# Reading substitutions in an antibody Fv against a BNR/Asp-box repeat

The target is a BNR/Asp-box repeat sequence from Actinomycetota: MTGTSLVFVECALGIVAVDLDGEAVVGFASDARLERPALELALPLVLDADVHGSTVVAVVDRRPPLIVSSDGGGSWREAGGGLPPGRAVAISPQHPDRILFATAERLYLSEDGGRFWRALAPELIDVTRVAWDAGE

The starting Fv, with VH and VL each numbered sequentially: VH: QVQLVQSGAEVKKPGSSVKVSCKASGYTFKYAMYHWVRQAPGQGLEWMGIIAPLYNVTFYNQRFKGRVTITADESTSTAYMELSSLRSEDTAVYYCARSTKGDYALDYWGQGTLVTVSS VL: DIVMTQTPLSLSVTPGQPASISCRSSQSLVYNNGNNLLHWYLQKPGQSPQLLIYKASNRFSGVPDRFSGSGSGTDFTLKISRVEAEDVGVYYCMQGLNLPLTFGQGTKLEIK

The two are predicted to dock like this:
């Protein structure tokens, strides 16, 4: 809803704010630190990961590009069938069924815990990290 | 060859505005970011703001309190900086500079444009 | 705003001797990927600034290997192993972590 409509994307054009409702880049982030510590998983080929409660989502360097755990990393299912190679992932802290996934050039959003994904309109360049706005 | 060429020197009166141009060549204009940096005589560098032309988004240093406007024209591969309500302390060389990465390293700079504000 | 402080503000160096310039930031410049977003520029007399070192330690294309950068967090150093006449000018550090971007005050290097 209102407090979760912005996401931040680190890319070749700096750290930019994307409005999810309007599906547009709307500005630069002034406090540019995407404050997520690297999450290290004992799994091969992990490029990025995020955690919320017992949910872990990881970008893997293979197809399909995502895996999701509901048990804190004890077991995994594949996700993102048909999506291009990934770069970054972030789980909404306010709405953990909302997951943002990025390739080098596009953002994808799931609203159902990683089962279905839609592409967002903005084209990006060399995406390296994504984050949700802390919300209100 | 990456090149940023700025418009010529200007003499302005207090209270007026100045618009400096920065023409880019040697790469695709809209895939870079353009920064404006000024340097008063004998002083250091002061960052003024940035534009990403691909999205037409800007960010301004609040020290200029809304007096700076940065724009871009893709059709001419040119970035512009306009500074309004000029004061004598705005006398400076104004540089444009390019970045192409999220680290904001300024890899190529224009030659600078001297703006002199005197009554 | 992140404050950048350079020392010394001026130095005179005999040709062939080393030089060292310090830059300190008011907060850590470590980005979440471990990179330090600190860049060094040289402004030669009558010229625009030019990029020397990006991300604390990476030499920009065409920069001689006598220039090196080091440091992390809040403390950074630019070193010139053997100063040459063409190295005269003002050296600036700049942080690339937060907007607005901010520069140090500059360090003027002269040949003695």

All structures and outcomes here are computed rather than measured, and real binding may differ.

## VH CDR2 and VL CDR3

The first candidate carries VH I50N, replacing an isoleucine that rests against target Phe28. Where is it predicted to land relative to its parent, the best design so far?

Result: Below it. Asn50 still reaches Phe28, but VL Asn98 loses a hydrogen bond to the backbone of target Ala32. A polar amide is probably a poorer partner for the aromatic ring, and Ile50 stays.

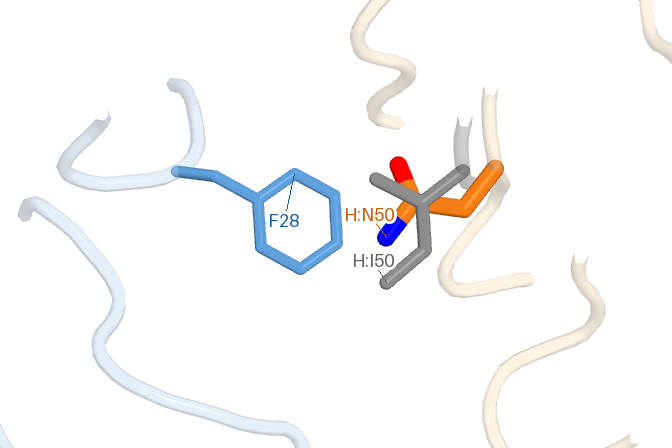
VH I50N beside target Phe28, with the old side chain gray, the new one orange and the target blue. Throughout, dashed lines are the polar contacts of just the one model drawn; the description keeps to bonds found in a majority of the models.

VH Tyr55 lies against target Leu13 and Val25 and hydrogen-bonds to the backbone of target Glu123. Does Y55K weaken or strengthen the modelled association?

Result: It weakens it greatly, and no reliable bound arrangement emerges. A flexible, charged lysine presumably cannot replace a ring that covers nonpolar side chains while positioning a hydroxyl. The parent keeps Tyr55.

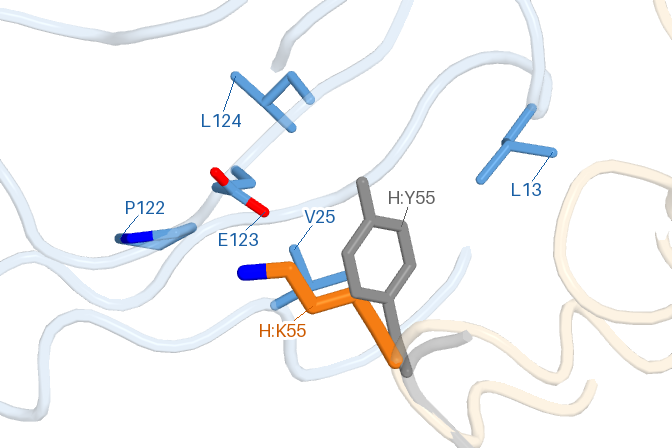
VH Y55K laid onto the parent's pose, near target Leu13, Val25 and Glu123.

VL Leu99 touches target Phe28 and Ser30, and its backbone hydrogen-bonds to that of Ser30. After L99W, how well is the Fv expected to bind?

Result: Probably better than before, and this candidate becomes the parent. Trp99 keeps the Phe28 contact and trades Ser30 for a hydrogen bond to the backbone of target Ala29. The backbone bond with target Ala12 passes from VH Lys101 to VH Gly102, and VL Tyr31 meets target Asp31, while VH Met33 and Phe59 lose target Gly14 and Ser30, respectively. The indole may help by offering both a broad aromatic face and a hydrogen-bond donor.

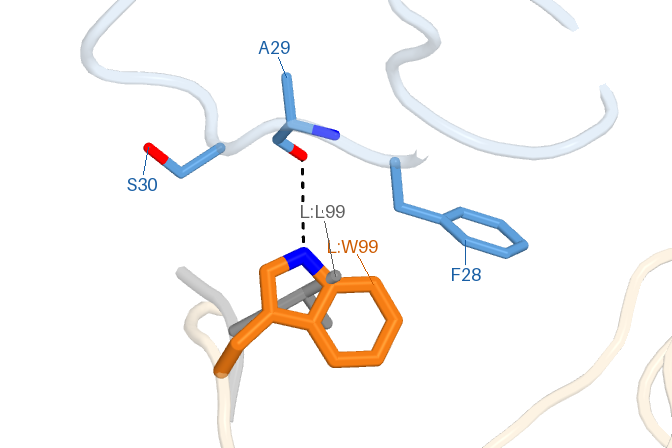
VL L99W with target Phe28, Ala29 and Ser30.

VH Y55R puts arginine in place of the tyrosine that spans target Leu13, Val25 and the Glu123 backbone. Is its predicted effect affinity-enhancing, affinity-reducing or neutral?

Result: Strongly affinity-reducing in the prediction, which cannot place the Fv with confidence. Arginine has a flat end and can donate hydrogen bonds, yet it fares like lysine. This nonpolar patch seems to suit an uncharged ring better than a positive charge, so Tyr55 stays.

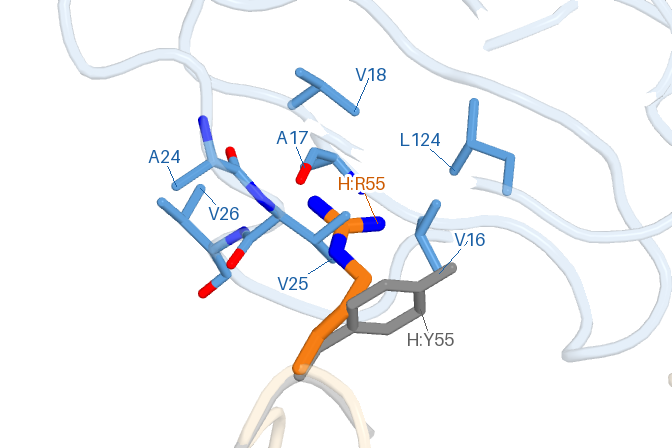
VH Y55R laid onto the parent's pose, near target Val16, Val25 and Leu124.

VH Ala52 and Phe59 both contact target Phe28. Where does a candidate with A52I and F59S land in the predictions, relative to the parent?

Result: Far below it, with no dependable complex, and neither substitution is kept. Isoleucine may crowd Phe28, and serine may strip away an aromatic neighbor, but the pair cannot show which matters more.

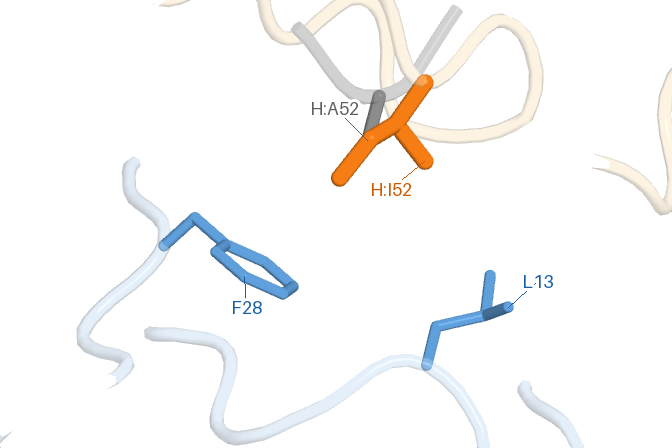
VH A52I with target Leu13 and Phe28.

VH A52F, made alone, adds a phenyl ring to the methyl group that touches target Phe28. Should this weaken or strengthen the association?

Result: It sharply weakens the predicted association and leaves the binding geometry uncertain. Both residues are nonpolar, so size is the likely problem: there may be room for little more than alanine, which is retained.

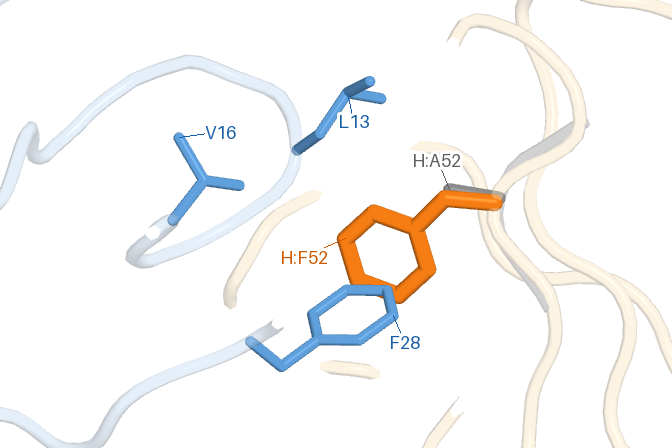
VH A52F laid onto the parent's pose, near target Leu13, Val16 and Phe28.

VL Trp99 sits against target Phe28 and bonds to the backbone of target Ala29. After W99S, how well is the Fv predicted to bind?

Result: Probably much less well than before, and no convincing pose is found. Serine can hydrogen-bond, but it is short and offers little nonpolar surface. With leucine also trailing tryptophan, the position appears to reward a large hydrophobic side chain. Trp99 remains.

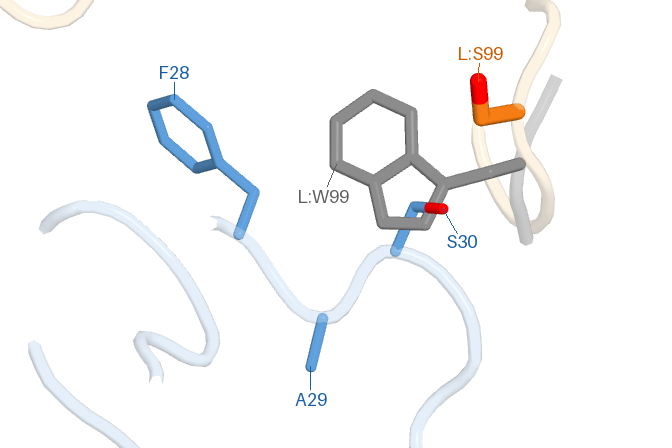
VL W99S with target Phe28, Ala29 and Ser30.

## Around the target's Leu13 loop

VH Met33, in CDR1, touches both target Leu13 and Phe28. Would you classify M33Y as affinity-enhancing, affinity-reducing or neutral in the model?

Result: Predicted to be strongly affinity-reducing, with no trustworthy placement of the Fv. Methionine can bend to fit between neighbors, whereas a rigid, wider tyrosine perhaps cannot. The parent keeps Met33.

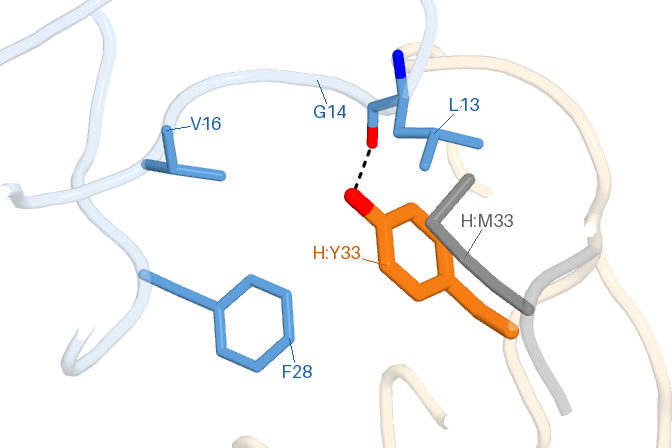
VH M33Y with target Leu13, Gly14, Val16 and Phe28.

VH Leu54 leans on target Leu13, and L54I moves its side-chain branch closer to the backbone. Where is this candidate predicted to land relative to the parent?

Result: Above it, so Ile54 is carried forward. The new side chain only grazes target Leu13 and Ile125, and these contacts do not explain the gain.

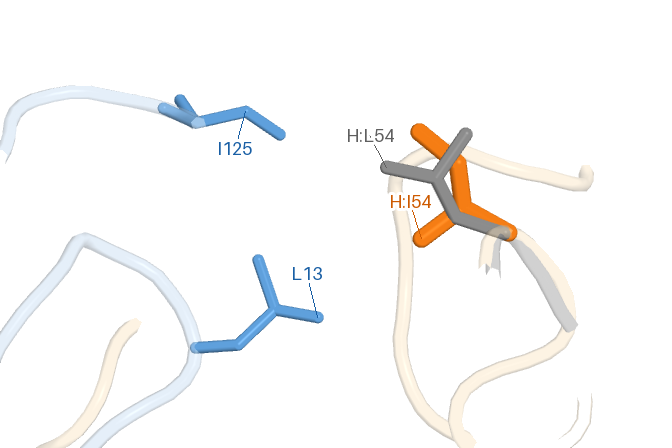
VH L54I with target Leu13 and Ile125.

The next candidate pairs VH G102N with VL W99L. Gly102, in VH CDR3, shares a backbone hydrogen bond with target Ala12, while VL Trp99 engages target Phe28 and Ala29. Does the pair weaken or strengthen the computed association?

Result: It weakens it, and the parent stands. VH Asn102 keeps the Ala12 bond, adds one to the backbone of target Cys11 and touches target Gly14. VL Leu99 contacts Phe28 and recovers its packing and backbone bond with target Ser30. VL Asn98 gains a bond to the target's Ala32 backbone, while VH Tyr104 loses one to its Leu13 backbone. Giving up tryptophan is a plausible cost, given the earlier L99W result, but the effect of G102N is not isolated.

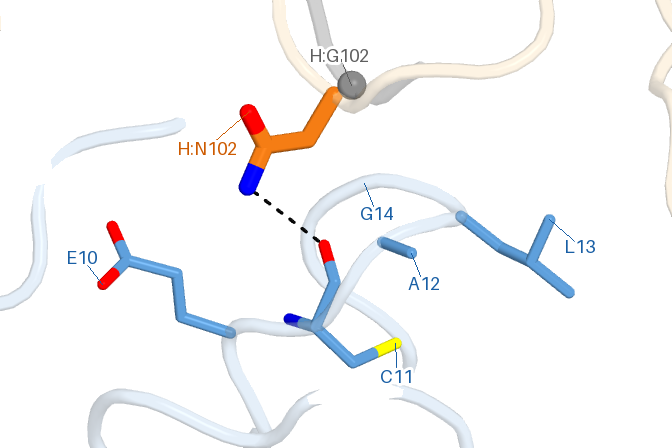
VH G102N with target Cys11, Ala12, Leu13 and Gly14.

VH A52N puts a modestly larger, polar residue where alanine meets target Phe28. How well is the Fv expected to bind afterward?

Result: Probably far less well than before, so Ala52 stays. Asn52 still touches Phe28 and bonds to the backbone of target Leu13. VH Met33 and Tyr104 gain contact with target Gly14, and VH Ile54 with Leu13. However, VH Gly102 and Tyr104 lose their hydrogen bonds to the target backbone at Ala12 and Leu13. As with phenylalanine, extra bulk may be to blame, here apparently unsettling the hold of VH CDR3 on this loop.

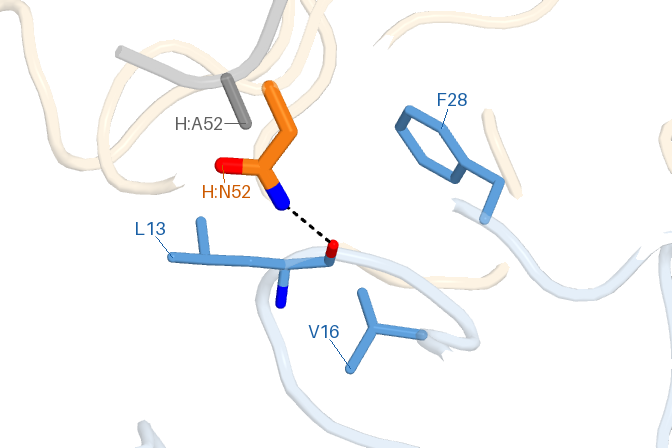
VH A52N with target Leu13, Val16 and Phe28.

## The target's Phe28 strand and nearby Asp31

VH Val57 lies along the target strand from Val25 to Phe28, and VL Tyr31 touches and hydrogen-bonds to target Glu10. Is the combination of VH V57I and VL Y31D predicted to enhance affinity, reduce it or leave it alone?

Result: It is predicted to enhance affinity, and both substitutions enter the parent. VH Ile57 covers the same stretch of strand. VL Asp31 gives up Glu10 and sits near target Asp31, a normally unfavorable meeting of negative charges, but neighboring VL Asn32 gains hydrogen bonds to that same target aspartate. Those bonds or fuller packing by isoleucine could account for the gain, and neither substitution can be credited alone.

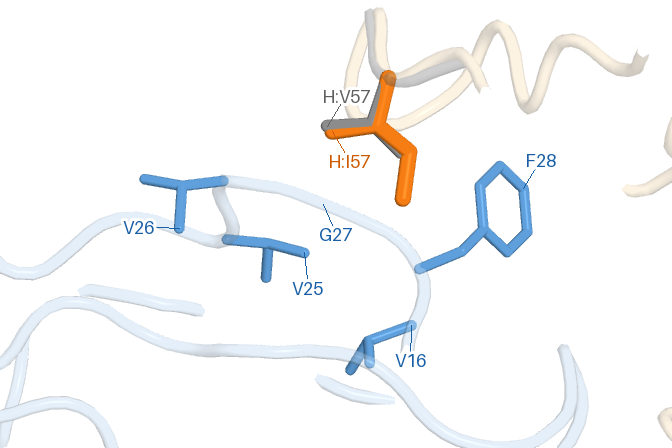
VH V57I with target Val25, Val26, Gly27 and Phe28.

VH M33W and A52M enlarge two residues that touch target Phe28, with Met33 also reaching target Leu13. Where does the model place this candidate relative to the parent?

Result: Far below it, without a well-defined complex, and both are discarded. Overcrowding would agree with the single substitutions at these positions, although the share of each is unknown.

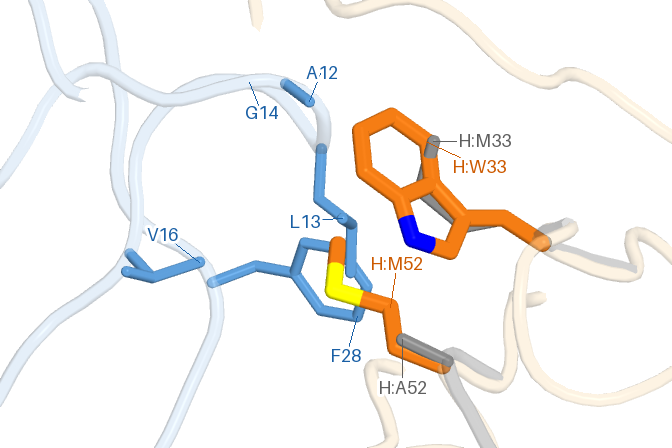
VH M33W and A52M laid onto the parent's pose, near target Leu13, Gly14 and Phe28.

Another candidate combines VH A52Y with VL N32Y. VH Ala52 touches target Phe28, while VL Asn32 contacts and hydrogen-bonds to target Asp31 and bonds through its backbone to target Arg129. Do the two tyrosines weaken or strengthen the predicted association?

Result: They weaken it severely, leaving no credible pose, and the parent is unchanged. The A52F outcome suggests that a ring at VH position 52 could be enough to cause this, so little can be concluded about VL Tyr32.

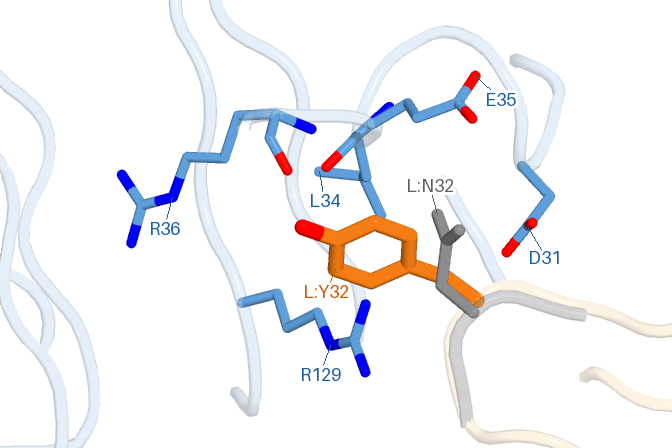
VL N32Y laid onto the parent's pose, near target Asp31, Glu35 and Arg129.

VL N32H changes only the asparagine that bonds to target Asp31 and Arg129. How well is the Fv expected to bind with histidine there?

Result: Probably about as well as before, and the parent keeps Asn32. His32 preserves the hydrogen bonds to target Asp31 and rests against target Asp31, Glu35 and Arg129, but loses the backbone bond to Arg129. The added packing may offset that loss.

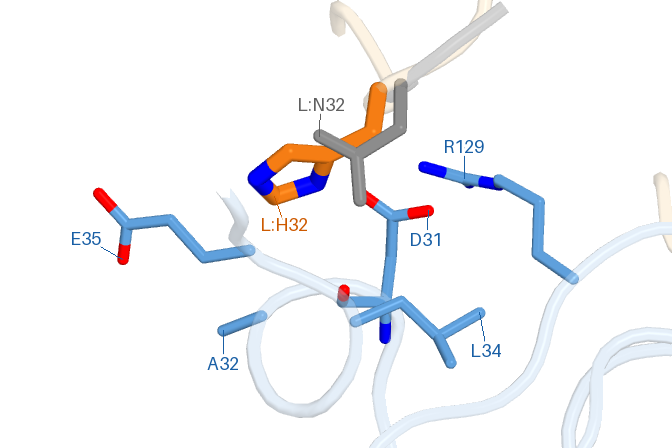
VL N32H with target Asp31, Glu35 and Arg129.

## The interface as a whole

The best design carries VH L54I and V57I with VL Y31D and L99W. It ranks far above the start, and its interface is predicted with confidence.

Its sequence is: VH: QVQLVQSGAEVKKPGSSVKVSCKASGYTFKYAMYHWVRQAPGQGLEWMGIIAPIYNITFYNQRFKGRVTITADESTSTAYMELSSLRSEDTAVYYCARSTKGDYALDYWGQGTLVTVSS VL: DIVMTQTPLSLSVTPGQPASISCRSSQSLVDNNGNNLLHWYLQKPGQSPQLLIYKASNRFSGVPDRFSGSGSGTDFTLKISRVEAEDVGVYYCMQGLNWPLTFGQGTKLEIK

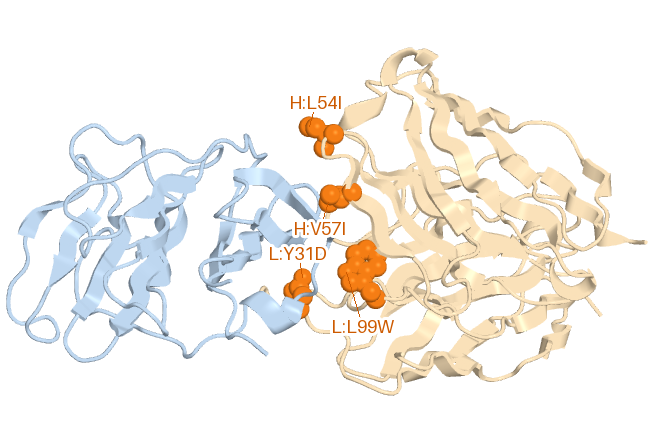
The whole final complex, with the target pale blue, the Fv pale orange and side chains that differ from the start as orange spheres.

The predictions favor a fitted nonpolar surround for target Phe28, built from VH Met33, Ile50, Ala52, Ile57 and Phe59 and VL Trp99. Size preferences differ within it: VL position 99 does best with a large aromatic residue, VH 50 with a hydrophobic one, VH 33 with flexible methionine and VH 52 with tiny alanine. Nearby, VH 55 favors tyrosine for target Leu13, Val25 and the Glu123 backbone, and VH 54 favors isoleucine over leucine.

Hydrogen bonds border this core. VH Gly102 and Tyr104 hold the target backbone at Ala12 and Leu13, and VL Asn33 reaches target Glu10 and Arg129. At VL position 32, either asparagine or histidine serves as a partner for target Asp31. VH Ile57 and VL Asp31 are supported only as a pair.

The predictions argue against added bulk at VH 33 or 52, a positive charge at VH 55, and small polar replacements at VH 50 or VL 99.